Nanobody design against a Psylliodes chrysocephalus tryptophan repeat gene family protein

The target was a tryptophan repeat gene family protein from Psylliodes chrysocephalus, possibly a single domain of it.

Target sequence: MSCQNVWNQISISPVITEEFIIFFQQEVNWDLICRYQKLSLDFMRTYLNRVNWSVVSKYQVLSEKFIDEFKENLDWEYICKYQKLSRDFMKNHKGYLHEDNVELYQYINDDFLAEIRN

Starting nanobody, numbered sequentially along the chain: QVQLQESGGGLVQAGGSLRLSCAASGRTSSLSAMGWFRQAPGKEREFVAAVRLSTGKTYYADSVKGRFTISRDNAKNTVFLQMNSLKPEDTAVYYCAGLDDRGGLVYPEAWAYWGKGTQVTVSS

All structures and binding outcomes here were predicted computationally, not measured.

Trial 1 made the mutation Gly104Lys in the binder's CDR3, where the glycine had a backbone hydrogen bond with target Gln106. The mutant was expected to be a much weaker binder, and the starting design remained the running best. The lysine variant could not be placed reliably on the target, perhaps because this close backbone pairing needed glycine's small size or flexibility.

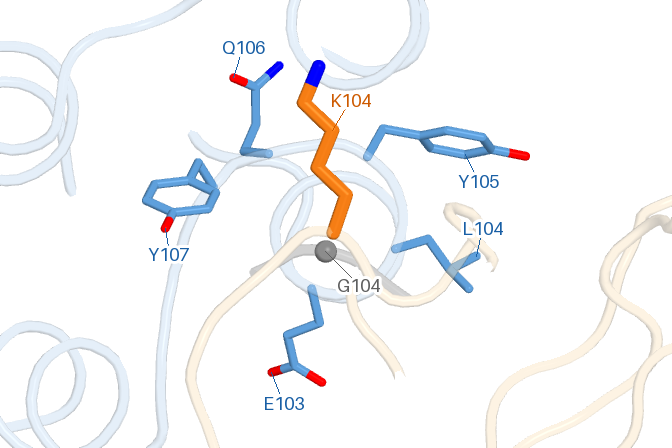
Gly104Lys beside target residues Glu103 to Tyr107, with the old side chain in gray, the new one in orange and the target in blue. Each close-up shows one of several predicted models, with close polar atoms joined by dashes; the text counts only contacts that most of the models share.

Trial 2 tested Gly103Tyr at the neighboring CDR3 glycine, which was hydrogen-bonded through its backbone to target Ile108. Expected to be a stronger binder, this design became the running best. The tyrosine kept that bond, lay against target Glu103, Ile108, Asn109, Asp110 and Leu113, and hydrogen-bonded to Asp110. The added contact apparently outweighed the loss of a salt bridge between binder Arg52 and target Asp110.

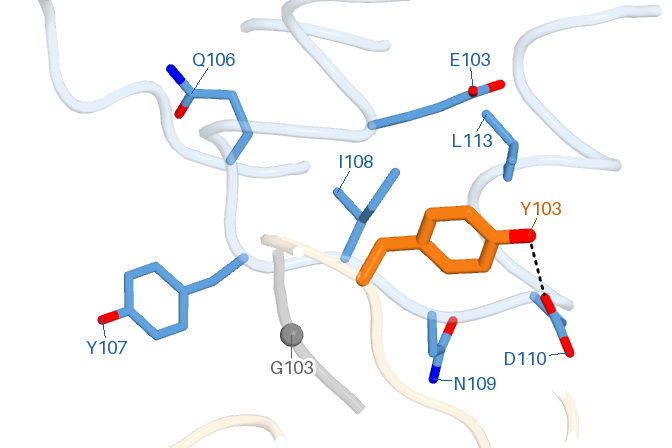
Gly103Tyr with target residues including Ile108, Asp110 and Leu113.

Trial 3 introduced Leu105Val in CDR3. The leucine had packed against target Leu104 and made backbone hydrogen bonds with target Glu103 and Leu104. The prediction was for a far weaker binder, so the mutation was dropped. No dependable pose emerged; valine, shorter and branched next to the backbone, may have fitted this spot poorly.

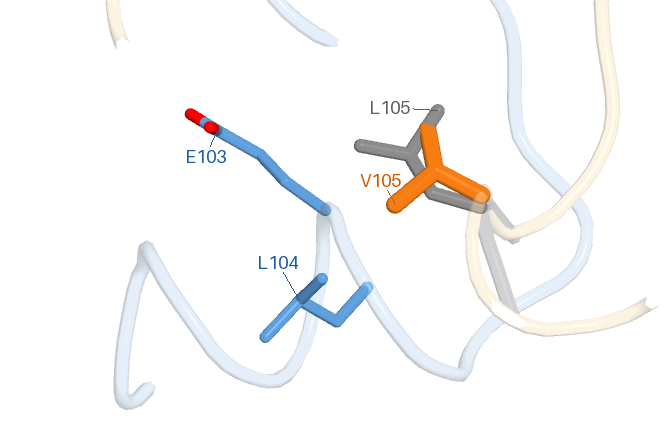
Leu105Val with target Glu103 and Leu104.

Trial 4 combined Arg102Tyr with Tyr103Gly in CDR3. The arginine had only grazed target Ile108 and Asn109, while the tyrosine held the contacts from trial 2. Together they were expected to make a stronger binder, and both entered the running best. Tyr102 packed against target Arg87, Tyr107, Ile108 and Asn109, and Gly103 kept only the backbone bond. Binder Arg52 regained its bridge to target Asp110 and touched Leu113, and binder Asp101 hydrogen-bonded to target Asn109, though three CDR3 backbone bonds were lost. Moving the ring may have let both it and Arg52 engage, but neither mutation could be credited alone.

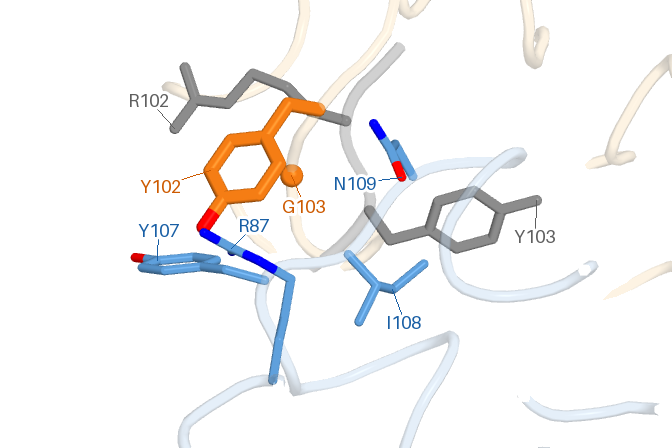
Arg102Tyr and Tyr103Gly with target Arg87, Tyr107, Ile108 and Asn109, the old binder overlaid on the new pose.

Trial 5 made Val106Leu at a CDR3 valine that rested on target Leu104 and Tyr105, with a backbone hydrogen bond to Leu104. This was expected to be a much weaker binder and was set aside. Leucine retained the bond and the Tyr105 contact but no longer packed against Leu104, suggesting that shape mattered here as well as hydrophobicity.

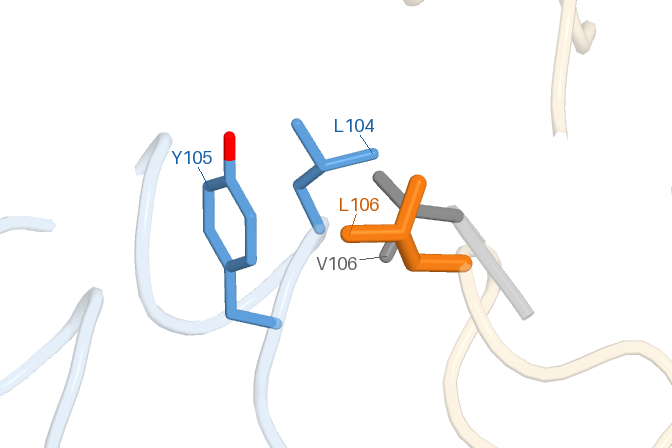
Val106Leu with target Leu104 and Tyr105.

Trial 6 moved to CDR2 with Tyr59Thr. The tyrosine had hydrogen-bonded to target Glu103 and lain against both it and Leu104. Predicted binding was about the same, and the running best stood. Threonine touched only Leu104, but binder Arg52 gained a salt bridge to target Glu103 and binder Leu105 recovered its backbone bond to that residue, which may have compensated.

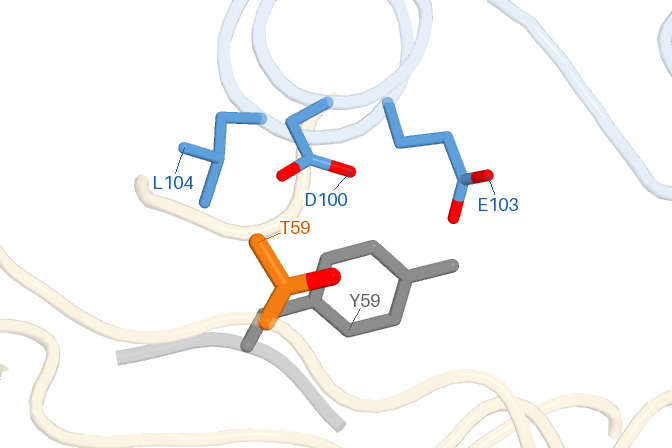
Tyr59Thr with target Asp100, Glu103 and Leu104.

Trial 7 replaced the same tyrosine, with its contacts to target Glu103 and Leu104, through Tyr59His. The result was expected to be a stronger binder and took over as the running best. Histidine kept the hydrogen bond and packing, added contact with target Asp100, and brought the same Arg52 and Leu105 gains as threonine. Its compact polar ring probably left room for those interactions while still engaging the acidic patch itself.

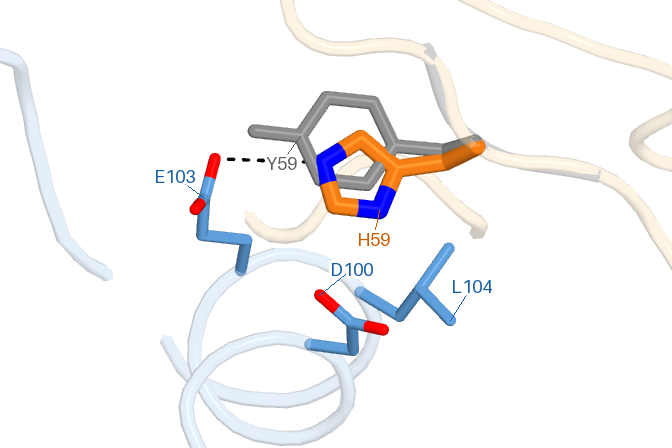
Tyr59His with target Asp100, Glu103 and Leu104.

Trial 8 paired His59Arg with Tyr102Glu. The histidine had contacted target Asp100, Glu103 and Leu104; the tyrosine had covered target Arg87 and Tyr107 to Asn109, hydrogen-bonding to Asn109. A weaker binder was expected, and neither mutation was kept. Arg59 formed salt bridges with target Glu99, Asp100 and Glu103 but sat near the like-charged Arg117, while Glu102 bridged to target Arg87 and lost Ile108. Binder Lys57 lost its bridges to target Asp100 and Glu103, and binder Asp101 its bond to Asn109. The new charges may have displaced existing interactions, though their effects could not be separated.

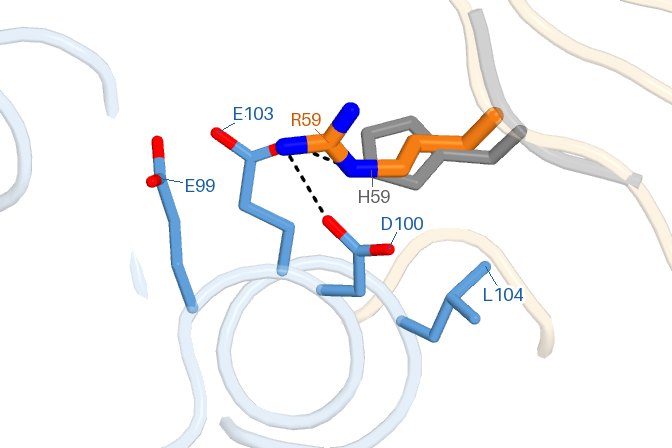
His59Arg with target Glu99, Asp100, Glu103 and Leu104.

Trial 9 tested Gly103His, where the glycine again had just its backbone bond to target Ile108. The design was expected to be a far weaker binder and was discarded. Histidine kept that bond and added nothing. Binder Tyr102 gained contacts with target Asn109 and Leu113, but Arg52 left Leu113, and the hydrogen bonds from binder Ser54 to target Asp110 and binder Asp101 to target Asn109 disappeared. Since tyrosine had helped here earlier, bulk at 103 may have been costly only with a ring already at 102, or when it made no contacts of its own.

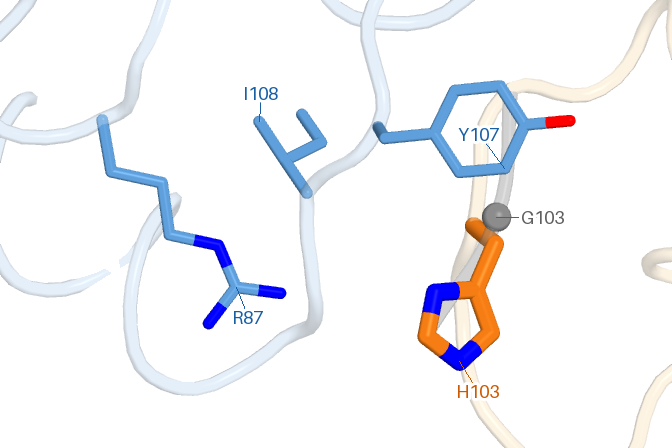
Gly103His with target Arg87, Tyr107 and Ile108.

Trial 10 made Glu109Tyr at a CDR3 residue that by then only brushed target Tyr107. The mutant was expected to bind about as well as the running best and was not adopted. The tyrosine found no lasting contact, consistent with a peripheral position.

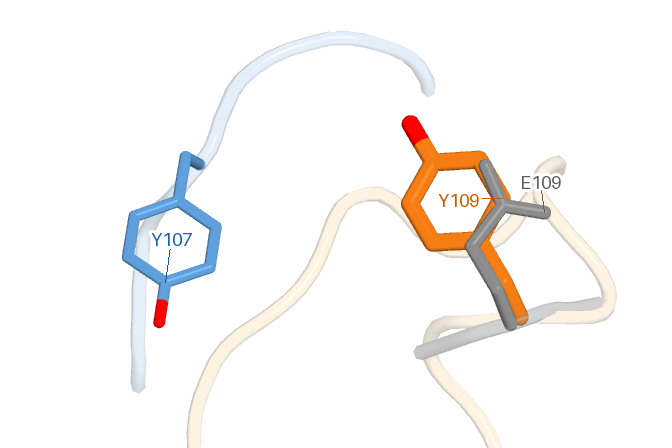
Glu109Tyr with target Tyr107.

In trial 11, Ser54Trp replaced a CDR2 serine that hydrogen-bonded to target Asp110. The model pointed to a weaker binder, so the serine stayed. Tryptophan reached target Ala114 and Arg117, but that packing apparently did not repay the lost hydrogen bond.

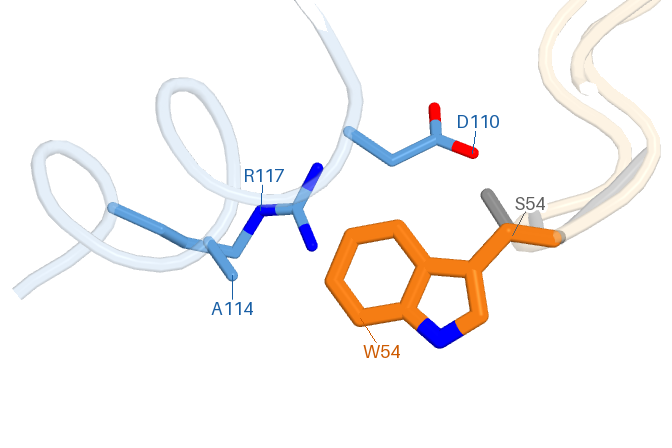
Ser54Trp with target Asp110, Ala114 and Arg117.

Trial 12 tried Leu105Asn, at the leucine that now both packed against and backbone-bonded to target Glu103 and Leu104. Expected to be a much weaker binder, it was rejected. As with valine, the complex could not be modelled with confidence. Asparagine branches like leucine but is polar, so the position probably needed both leucine's reach and its nonpolar surface.

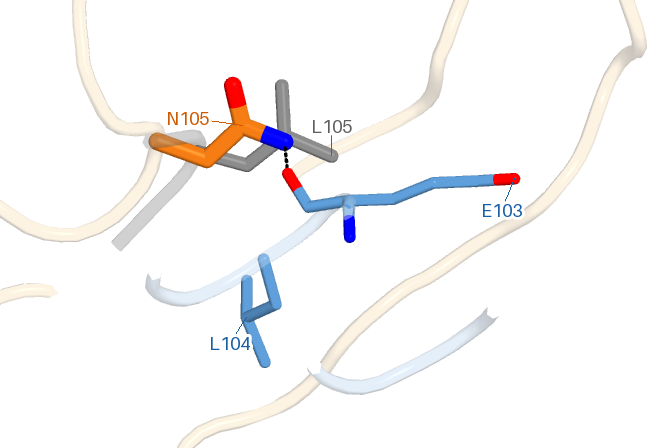
Leu105Asn with target Glu103 and Leu104.

Trial 13 made Arg52Lys in CDR2. The arginine had bridged target Glu103 and Asp110 and rested on Leu113. The lysine variant was expected to be a far weaker binder and went no further. It kept only the Asp110 bridge, and binder Ser54, Asp101 and Tyr102 lost their hydrogen bonds, although binder Glu109 gained one to target Tyr107. Arginine's broad guanidinium group could probably span two carboxylates where lysine's single amine could not.

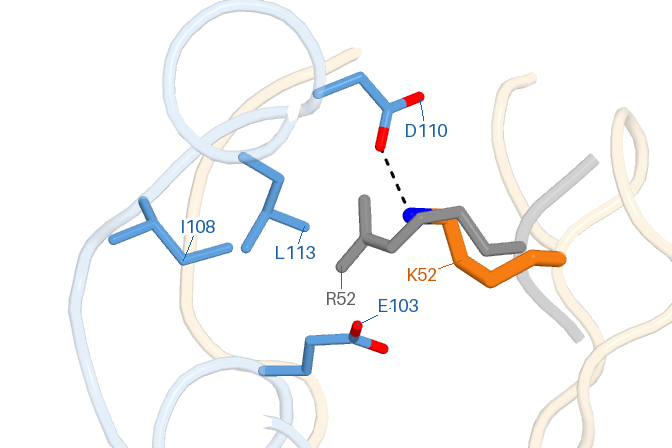
Arg52Lys with target Glu103, Ile108, Asp110 and Leu113.

Trial 14 introduced Tyr102Leu, replacing the ring that lay against target Arg87, Tyr107, Ile108 and Asn109 and hydrogen-bonded to Asn109. Little change in binding was expected, and tyrosine was retained. Leucine packed against the same residues without the hydrogen bond, suggesting that covering this patch mattered more than being aromatic.

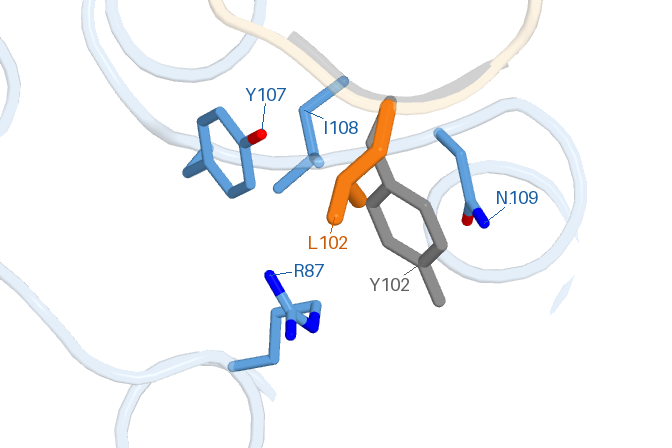
Tyr102Leu with target Arg87, Tyr107, Ile108 and Asn109.

Trial 15 tested Ser32Tyr in CDR1, where the serine had only slight contact with target Asp110. This design was expected to be a weaker binder and was left behind. The tyrosine packed against Asp110 while binder Asp101 lost its bond to target Asn109, so the ring may have crowded this polar area.

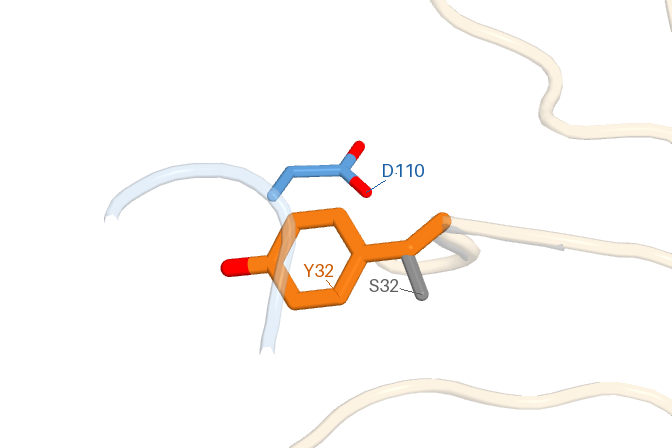
Ser32Tyr with target Asp110.

Trial 16 joined Lys57Tyr in CDR2 to Gly103Ala in CDR3. The lysine had formed salt bridges with target Asp100 and Glu103, near Arg117, and the glycine had its backbone bond to target Ile108. The pair was expected to give a much weaker binder, leaving the running best unchanged. Tyr57 touched only Arg117, and Ala103 made glancing contacts without the backbone bond. Binder Asp101 also lost target Asn109, and binder Tyr102 lost target Arg87. Either mutation could have been responsible.

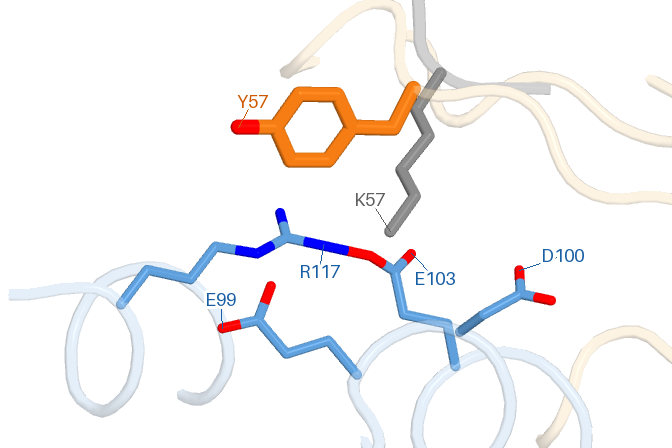
Lys57Tyr with target Glu99, Asp100, Glu103 and Arg117.

Trial 17 combined Leu105Val with Tyr107Met in CDR3. The leucine had engaged target Glu103 and Leu104, and the tyrosine had packed against target Tyr105 and hydrogen-bonded to its backbone. A far weaker binder was expected, and both mutations were dropped. Val105 kept the backbone bonds but lost packing against Glu103, while Met107 kept the packing but lost the hydrogen bond. Given trial 3, valine might have been enough to explain the result, so methionine's share was unclear.

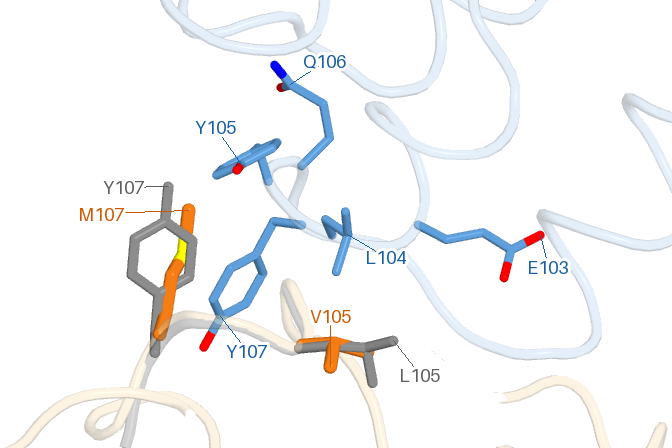
Leu105Val and Tyr107Met with target residues Glu103 to Tyr107.

Trial 18 made Arg52Tyr, at the arginine linking target Glu103, Asp110 and Leu113. The mutant was expected to be a much weaker binder and was not kept. Tyrosine merely rested on Glu103, binder Ser54 and Asp101 lost their hydrogen bonds, and binder Tyr102 left target Ile108. As with lysine, losing the double salt bridge seemed to loosen the surrounding contacts.

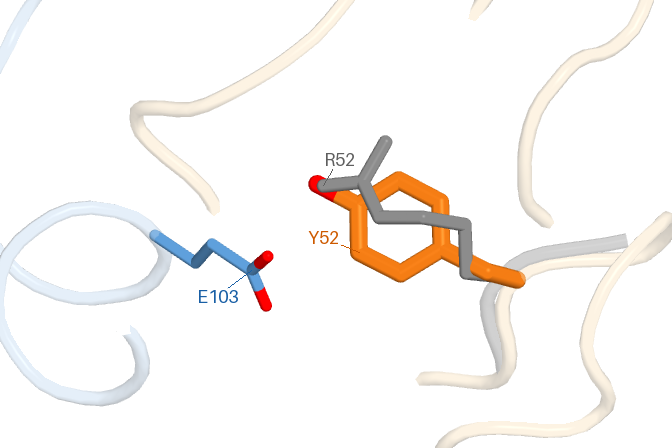
Arg52Tyr with target Glu103, the old binder overlaid on the new pose.

The best design overall came from trial 7 and differed from the start by Tyr59His and Arg102Tyr. It was expected to be a far stronger binder than the starting nanobody, and its interface was predicted with confidence.

Final sequence: QVQLQESGGGLVQAGGSLRLSCAASGRTSSLSAMGWFRQAPGKEREFVAAVRLSTGKTHYADSVKGRFTISRDNAKNTVFLQMNSLKPEDTAVYYCAGLDDYGGLVYPEAWAYWGKGTQVTVSS

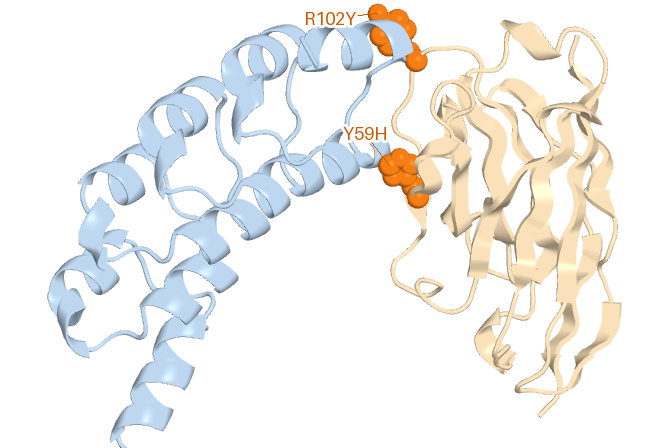
The final complex, with the target in pale blue, the binder in pale orange and the side chains that differ from the start as orange spheres.

The predictions favored a binder whose CDR3 residues 103 to 106 paired through the backbone with the target's Glu103 to Ile108 stretch. That segment did best with glycine at 104, leucine at 105 and valine at 106, while binder Phe47 and Tyr107 covered target Leu104 and Tyr105, respectively. Position 102 suited tyrosine or leucine against target Arg87 and Tyr107 to Asn109, with glycine beside it at 103. For the target's acidic Asp100, Glu103 and Asp110, the favored CDR2 had arginine at 52, a small hydrogen-bonding serine at 54 and histidine at 59, with Lys57 adding salt bridges. The predictions argued against even conservative swaps at 52, 105 and 106, large rings at 32 or 54, and extra charges that displaced existing bridges.